# Antibody replacements against an actinomycete acyl-CoA dehydrogenase

Target, acyl-CoA dehydrogenase from Actinomycetota (possibly one domain): MTVRLMSDYGCDVPLWGATPEDLGLSDALVEELRDWRRFFEERCHWEDGWRGAGDAEHYASEGRRLRRWVQAEAGVPVELDL

Starting antibody Fv and first baseline, each chain numbered sequentially: VH: DVQLQESGPSLVKPSQTLSLTCSVTGDSVSRRLWSWIRKFPGNRLEYMGYVNALGDIYYNPSLKSRISITRDTSKNQYYLDLNSVTTEDTATYYCANLALGYWGQGTLVTVSA VL: DIVLTQSPATLSVTPGNSVSLSCRASQSIEDFLHWYQQKSHESPRLLIKFANELESGIPSRFSGSGSGTDFTLSINSVETEDFGMYFCQQLYGQPYTFGGGTKLEIK

Predicted structure:
């Protein structure tokens, strides 16, 4: 099983390979994951890329933080797709 | 509310196996990452290992040939076995979920002849 | 292993004064640091999650700051119930590790 963090347009939680319920993730972490996906959907155009200066860096930084948070709560390796 | 409680013998002889049980209430042992930690005389804390929601096991390399962690989801318990103990294994043993901050009350295990 | 070095080892304070406790990591652990209080013969009590997030039910006189390698636990207006041991713990990578502790005692 490979667990991945990856945002996509129209997804709810950007976690693939297992559900938050399967991994027993806290509600706080799930909301952080939803916020991360929301940032992506609002700030990254599917064709043109990132809309604001620093958006890509913020997204990547938060992605790395959330990857480790999922690993800390669930104890599974997490692959980050930016 | 989630509660964890350690149980097992308080005295173990050298060379024997130290065996402890952690009973979990208010959450499922099958859904979270559950750890064992010990505190030595002198206040040094050592992380021993975990079992996670998928049933995966991790052992601290410092203990790897002596430690076993298992779980029984029907009893909502997980277990620690530490083989070939010496007096240096005298410690208070805790079960915990560290990411969420849940700790048991701790149980002192003395290893003595 | 990621080494956490706490200083000072002992800190004497008069109730009502404020203190700061230091925890330094041997490599960057981002914000993956918890702070615990432990009194004699009790289990550790989580105070601060992820460097700066106050745990529910913990008095607001406790706060955490820092990221990367340098972290601080601050206690404003220390109360008599605050005396005891304080530990930092990293959750950045296995094996998880703990600092050696700071004993907070009455001056």
């Amino acid at each position: 099983m490979t667990v991945r963090l990856m945002s996509d347009y129209g997804c709810d939680v950007p976690l693939w390979g297992a559900t938050p319920e399967d991994l027993g993730l806290s509600d706080a972490l799930v909301e952080e994951l939803r916020d991360w996906r929301r940032f992506f959907e609002e700030r990254c155009h599917w064709e043109d890329g990132w809309r604001g200066a620093g958006d890509a860096e913020h997204y990547a930084s938060e992605g790395r933080r959330l990857r480790r948070w999922v690993q800390a709560e669930a104890g599974v390796p997490v692959e980050l797709d930016l | 509310d989630v509660q964890l409680q350690e149980s097992g013998p308080s005295l173990v002889k050298p060379s024997q196996t130290l065996s402890l049980t952690c009973s979990v209430t208010g959450d499922s042992v099958s859904r979270r990452l559950w750890s064992w930690i010990r505190k030595f005389p002198g206040n040094r804390l050592e992380y021993m290992g975990y079992v996670n929601a998928l049933g995966d096991i991790y052992y601290n390399p410092s203990l790897k040939s002596r430690i076993s962690i298992t779980r029984d989801t029907s009893k909502n318990q997980y277990y620690l076995d530490l083989n070939s103990v010496t007096t240096e294994d005298t410690a208070t043993y805790y079960c915990a979920n560290l990411a969420l901050g849940y700790w048991g009350q701790g149980t002192l295990v003395t290893v003595s002849a | 292993d990621i080494v956490l070095t706490q200083s000072p080892a002992t800190l004497s304070v008069t109730p009502g004064n404020s203190v700061s406790l230091s925890c330094r990591a041997s490599q960057s652990i981002e914000d993956f640091l918890h702070w615990y209080q432990q009194k004699s013969h009790e289990s550790p009590r989580l105070l601060i999650k992820f460097a700066n997030e106050l745990e529910s039910g913990i008095p607001s006189r406790f706060s955490g700051s820092g990221s990367g390698t340098d972290f601080t636990l601050s206690i404003n207006s220390v109360e008599t119930e605050d005396f005891g041991m304080y530990f930092c713990q990293q959750l950045y990578g296995q094996p998880y590790t703990f600092g050696g502790g700071t004993k907070l005692e009455i001056k």

All structures, gains and losses here come from prediction, and no affinity is measured.

## The heavy-chain loops and their neighbours

Q: Heavy Arg31 hydrogen-bonds to target Glu21's backbone, and heavy Ala53 rests against target Leu23. What does heavy R31N/A53Y do?

A: It brings a large predicted loss. The mutant cannot be placed reliably; tyrosine may be too bulky for alanine's space.

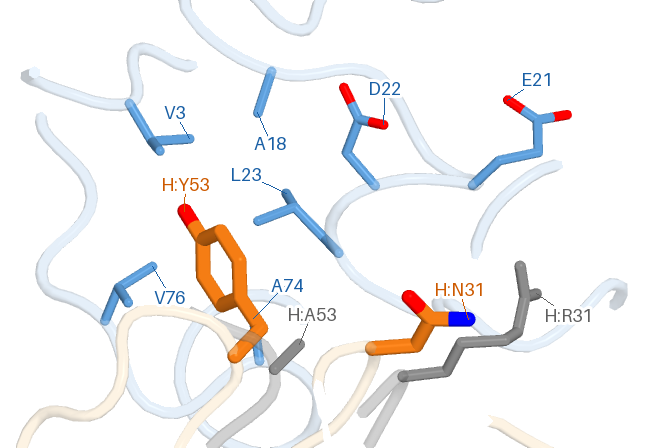
Heavy R31N/A53Y near target Glu21 and Leu23, with old side chains gray, new ones orange and target residues blue. Dashes in these pictures mark polar contacts in a single prediction; some don't hold up in repeat predictions, and the text doesn't count them.

Q: Heavy Ala53 meets target Leu23, while light Glu30 forms a salt bridge with target Arg68. How does heavy A53L with light E30D fare?

A: The predicted loss is large, and no dependable placement emerges. Leucine could crowd the site, or aspartate could fall short of the arginine.

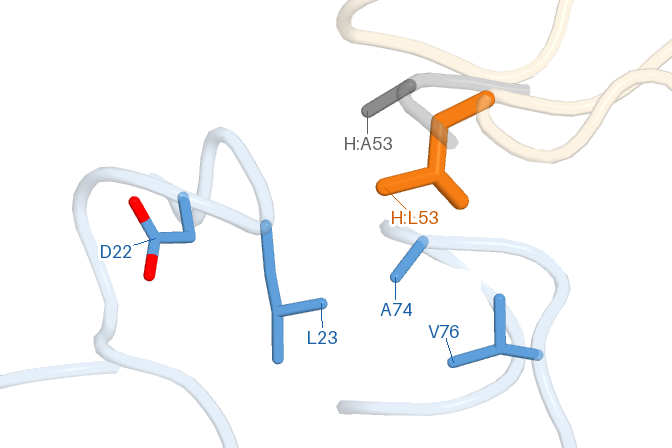
Heavy A53L near target Asp22 and Leu23.

Q: Heavy Leu33 lies against target Ala74 and Gly75; heavy Leu100 grazes target Ser26 and Glu73. What follows from heavy L33Y/L100M?

A: A large predicted loss follows. The binding geometry is uncertain, so contacts cannot explain it.

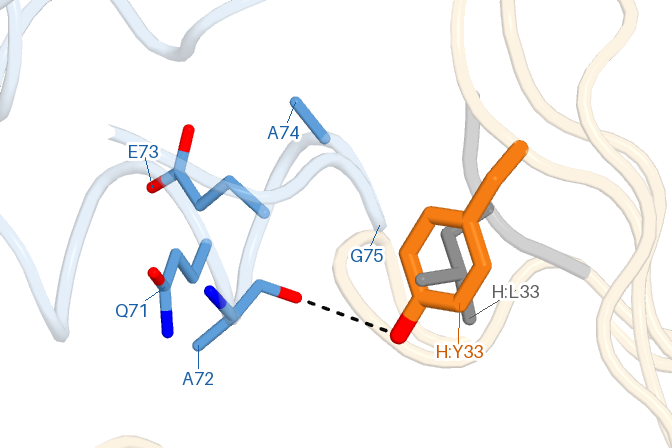
Heavy L33Y beside target Ala74 and Gly75.

Q: Heavy Arg32 hydrogen-bonds to target Gly24's backbone, and light Phe32 covers target Arg65, Arg68 and Trp69. What if heavy R32V joins light F32V?

A: The mutant takes a large predicted loss. Heavy Val32 touches Gly24 without the bond, and light Val32 only brushes Arg68. Valine probably lacks the necessary reach.

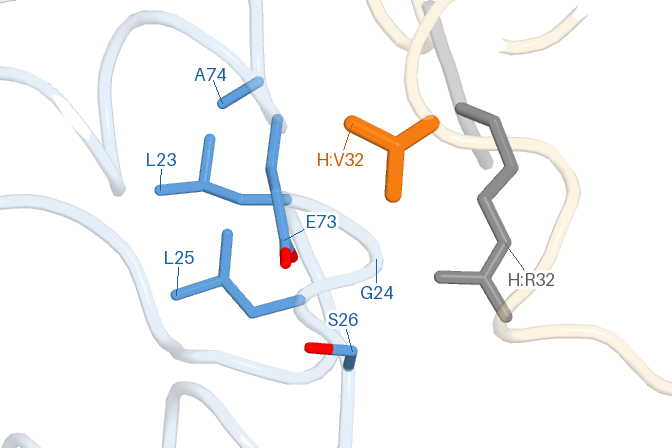
Heavy R32V beside target Gly24.

## Around target Arg68 and Gly75

Q: Light Leu91 skims target Ala72, and light Tyr92 both leans on and hydrogen-bonds to target Arg68. What comes of light L91H/Y92G?

A: A predicted loss results. His91 remains marginal, Gly92 makes no lasting contact, and light Phe32 leaves target Arg65 and Trp69. Removing tyrosine may loosen the whole patch.

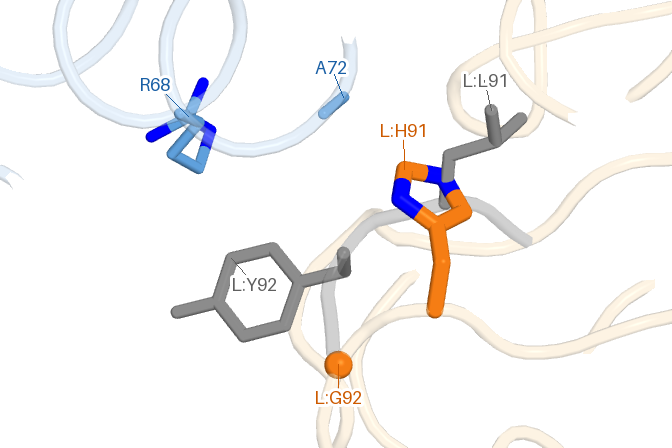
Light L91H/Y92G near target Arg68 and Ala72.

Q: With heavy Leu33 against target Ala74 and Gly75, and heavy Leu100 just reaching target Ser26 and Glu73, what does heavy L33F/L100Q do?

A: It gives a large predicted loss. Without a trustworthy complex, neither replacement can be singled out.

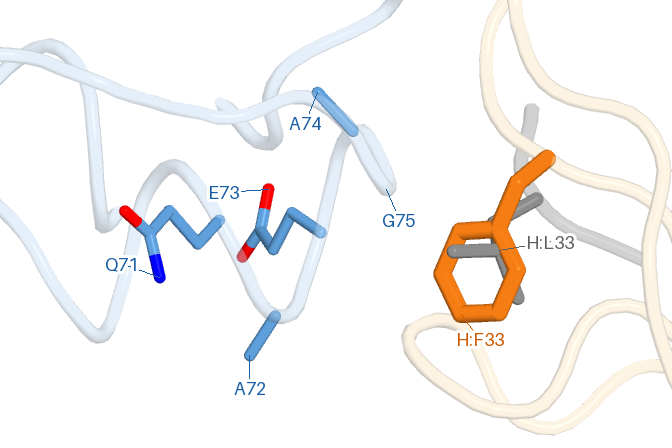
Heavy L33F near target Ala74 and Gly75.

Q: Heavy Leu33 contacts target Ala74 and Gly75, and heavy Ala99 contacts target Glu73. How does heavy L33W/A99H compare?

A: The result is a predicted loss. Trp33 hydrogen-bonds to target Gln71's backbone and His99 meets target Ala72, but the antibody moves, giving up contacts with target Leu23, Arg65 and Trp69. The rings may win local contacts at the expense of overall fit.

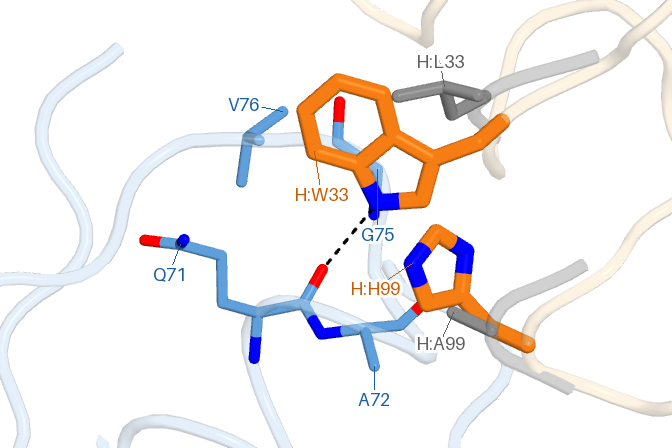
Heavy L33W/A99H near target Gln71, Ala72 and Gly75, with the old binder overlaid on the new pose.

Q: Heavy Asn52 hydrogen-bonds to target Gly75's backbone, and light Tyr92 to target Arg68. What happens with heavy N52D and light Y92R?

A: The predicted loss is large, with no reliable arrangement. Aspartate cannot donate a hydrogen bond as asparagine does, and the new arginine might repel Arg68.

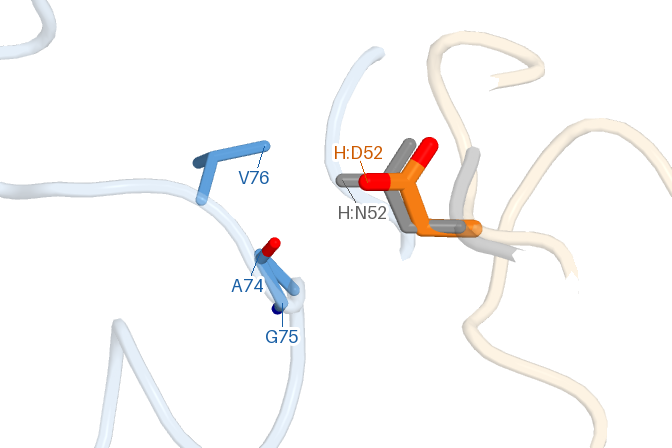
Heavy N52D beside target Ala74 and Gly75.

Q: Heavy Leu33 sits on target Ala74 and Gly75, while heavy Leu100 brushes target Ser26 and Glu73. What about heavy L33A/L100I?

A: This is a large predicted loss, with the placement unresolved. Smaller and larger residues at heavy 33 have both accompanied losses, suggesting leucine fits well, though each had a partner replacement.

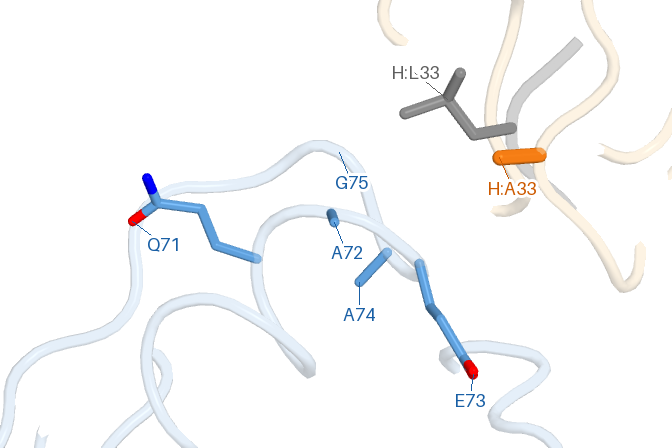
Heavy L33A near target Ala74 and Gly75.

Q: Light Phe32 spans target Arg65, Arg68 and Trp69, and light Phe50 also touches Trp69. What does light F32R/F50R do?

A: It produces a large predicted loss and no credible docking. Positive charges probably suit this arginine-rich helix less well than flat rings do.

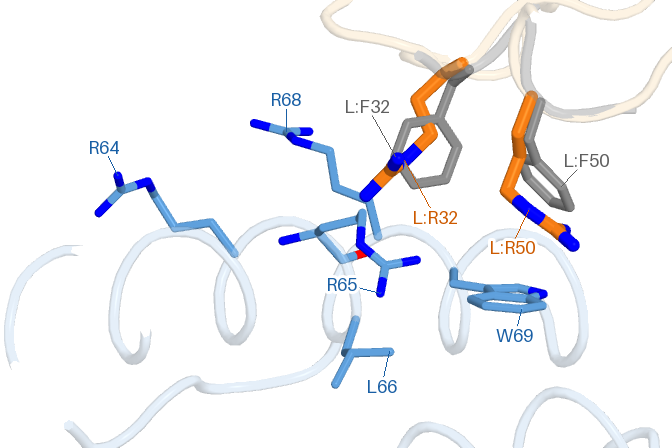
Light F32R/F50R near target Arg65, Arg68 and Trp69, with the mutant overlaid on the earlier pose.

## Around target Gly24 and Trp69

Q: Heavy Asp56 has no consistent target contact, and heavy Leu100 grazes target Ser26 and Glu73. What comes of heavy D56I/L100Y?

A: A predicted gain makes this the baseline. Tyr100 hydrogen-bonds to Ser26 and Glu73 and rests on target Trp69. The antibody repositions, forming salt bridges from heavy Arg31 to target Asp27 and from light Glu30 to target Arg67. Tyrosine's ring and hydroxyl plausibly help, but Ile56, though still out of contact, may contribute.

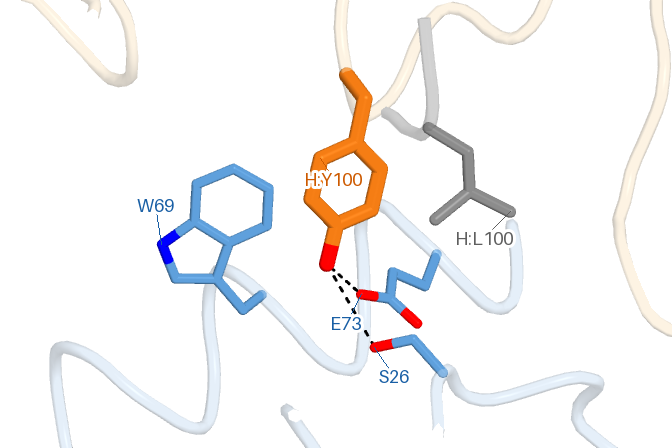
Heavy L100Y with target Ser26, Trp69 and Glu73.

Q: Heavy Ala53 now skims target Glu21, Asp22 and Gly24; light Phe50 covers target Arg68, Trp69 and Ala72. How does heavy A53S with light F50E fare?

A: It suffers a large predicted loss. Ser53 bonds to Asp22's backbone and Glu50 pairs with target Arg65, but Glu50 also approaches target Glu32. Repulsion and reduced packing may outweigh those additions as the antibody moves.

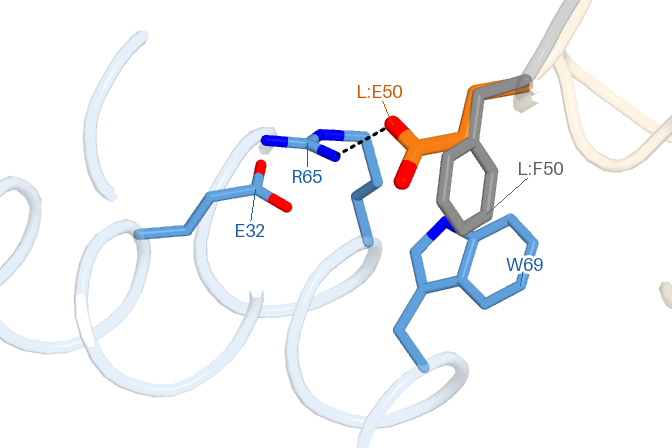
Light F50E near target Glu32, Arg65 and Trp69, with the old binder overlaid on the new pose.

Q: Heavy Arg31 pairs with target Asp27, and heavy Leu33 lightly touches target Glu73 through Gly75. What does heavy R31N/L33Y bring?

A: It brings a large predicted loss. Tyr33 packs more closely and bonds to target Ala72's backbone, which apparently cannot offset Asn31's missing salt bridge.

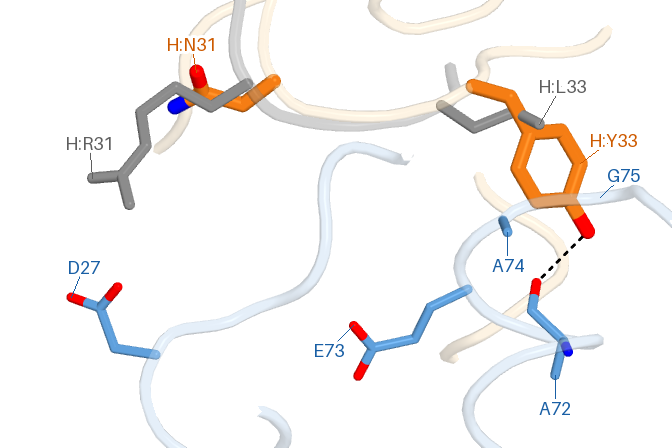
Heavy R31N/L33Y with target Asp27 and Ala72 through Gly75.

Q: Heavy Arg31 bridges to target Asp27, while heavy Arg32 skims target Gly24 through Ser26. What follows from heavy R31L/R32L?

A: The outcome is a predicted loss. Leu32 settles against Gly24, but the bridge and heavy Tyr100's bond to Ser26 disappear. This loop probably prefers polar partners.

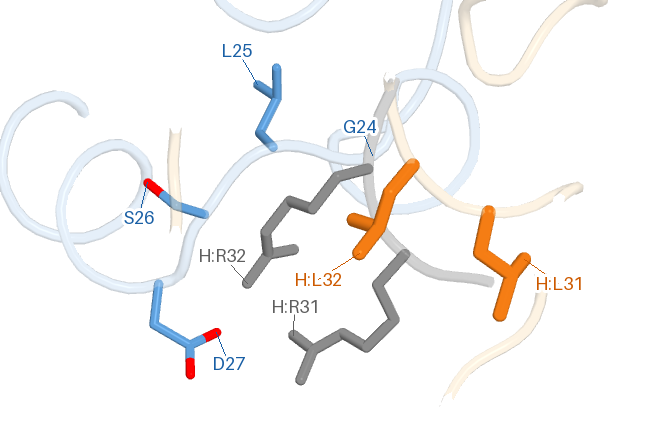
Heavy R31L/R32L near target Gly24 and Asp27.

Q: Heavy Arg32 brushes target Gly24 through Ser26, and light Tyr92 now only grazes target Gln71. What happens with heavy R32F and light Y92F?

A: A large predicted loss results. The new rings meet target Gly24 and Arg68, respectively, but the antibody shifts and heavy Arg31 loses target Asp27. Peripheral residues may thus influence the overall orientation.

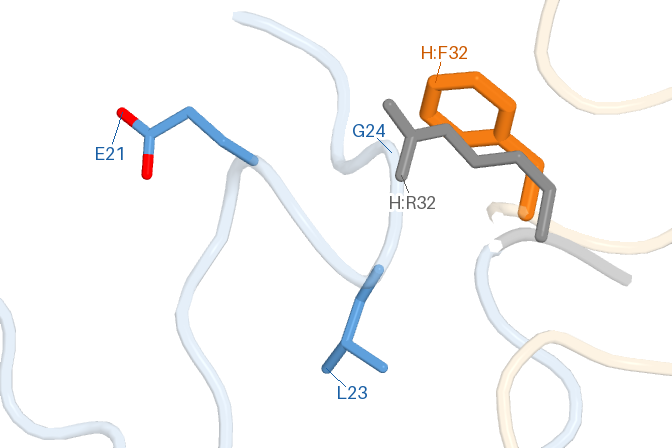
Heavy R32F near target Leu23 and Gly24, with the old binder overlaid on the new pose.

Q: Heavy Leu54 rests on target Asp22, and light Phe32 on target Arg67, Arg68 and Gln71. How does heavy L54F with light F32L compare?

A: The predicted loss is large. Phe54 adds target Met1 and Leu23, but light Leu32 keeps only Arg68, and the bridge to target Asp27 breaks. Leucine likely covers the helix less well than a ring.

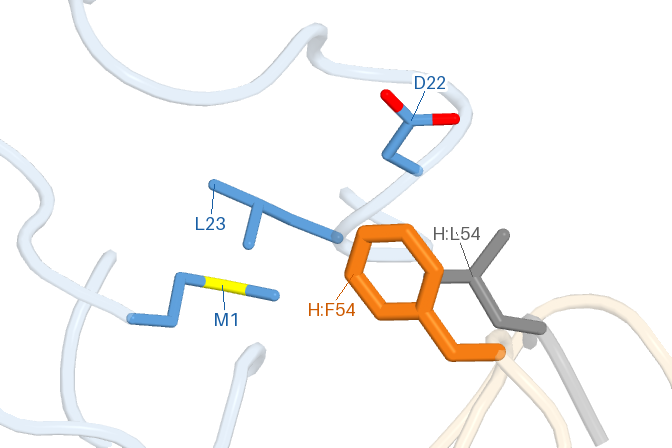
Heavy L54F with target Met1, Asp22 and Leu23.

## Heavy CDR3 beside target Ala72 and Glu73

Q: Heavy Ala99 touches target Ala72 and Glu73; heavy Tyr100 bonds to target Ser26 and Glu73 and meets target Trp69. What does heavy A99N/Y100L do?

A: It earns a predicted gain and becomes the baseline, retaining heavy Ile56. Asn99 hydrogen-bonds to Ala72's backbone, while the restored Leu100 only grazes Ser26. The antibody resettles, losing the bridges to target Asp27 and Arg67 but recovering bonds to the backbone of target Gly24 and Gly75. Asparagine's amide may anchor this arrangement, which does without Tyr100.

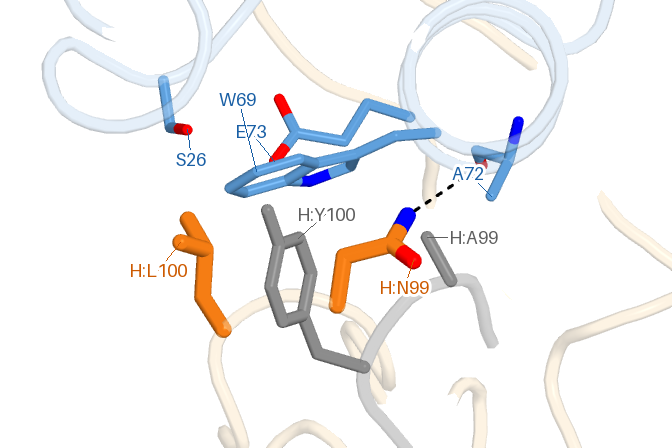
Heavy A99N/Y100L with target Ser26, Trp69, Ala72 and Glu73.

Q: Heavy Asn99 bonds to target Ala72's backbone, and light Phe32 again spans target Arg65, Arg68 and Trp69. What comes of heavy N99Y with light F32M?

A: The mutant shows a predicted loss. Tyr99 contacts target Ala72 and Glu73 without the bond, and Met32 retains only Arg68. Either change could be responsible.

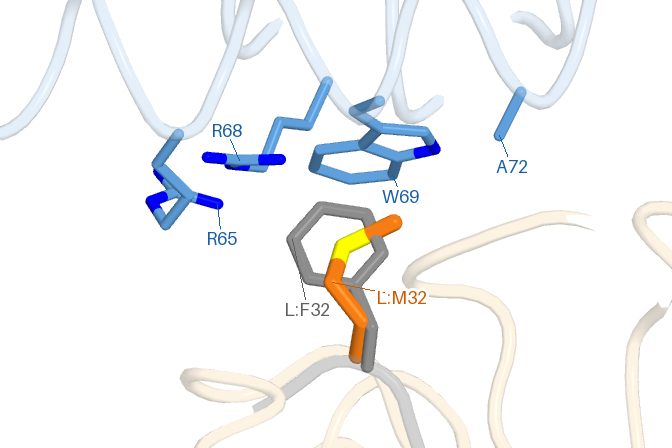
Light F32M near target Arg65, Arg68 and Trp69.

## What this target wants

The best design carries heavy D56I/A99N, a predicted gain over the start, with a moderately confident interface.

Final sequence: VH: DVQLQESGPSLVKPSQTLSLTCSVTGDSVSRRLWSWIRKFPGNRLEYMGYVNALGIIYYNPSLKSRISITRDTSKNQYYLDLNSVTTEDTATYYCANLNLGYWGQGTLVTVSA VL: DIVLTQSPATLSVTPGNSVSLSCRASQSIEDFLHWYQQKSHESPRLLIKFANELESGIPSRFSGSGSGTDFTLSINSVETEDFGMYFCQQLYGQPYTFGGGTKLEIK

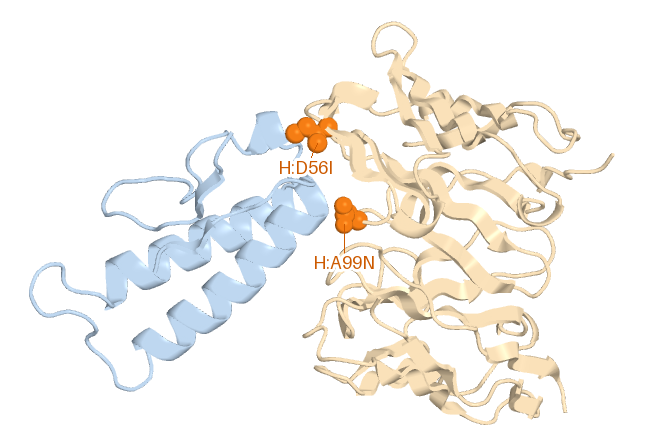
The final complex, with the target pale blue, the binder pale orange and heavy D56I/A99N as orange spheres.

The predictions favor hydrogen bonds to exposed target backbone: heavy Asn99 to Ala72, heavy Asn52 to Ala74 and Gly75, heavy Tyr50 to Gly75, heavy Arg32 to Gly24 and light Tyr96 to Ala72. Small heavy Ala53 and nonpolar heavy Leu54 meet target Leu23 and Met1. Contacts do not explain heavy Ile56's role.

On the target's Arg65, Arg68 and Trp69 patch, they favor aromatic light Phe32, Phe50 and Tyr92, with acidic light Glu30 pairing with Arg68.

Replacements always came in pairs, so individual preferences remain inferences. The predictions argue against swapping those light-chain rings for smaller or charged residues, enlarging heavy Ala53, resizing heavy Leu33, or removing the heavy arginines at 31 and 32. A new contact appears worthwhile only when the rest of the interface still fits.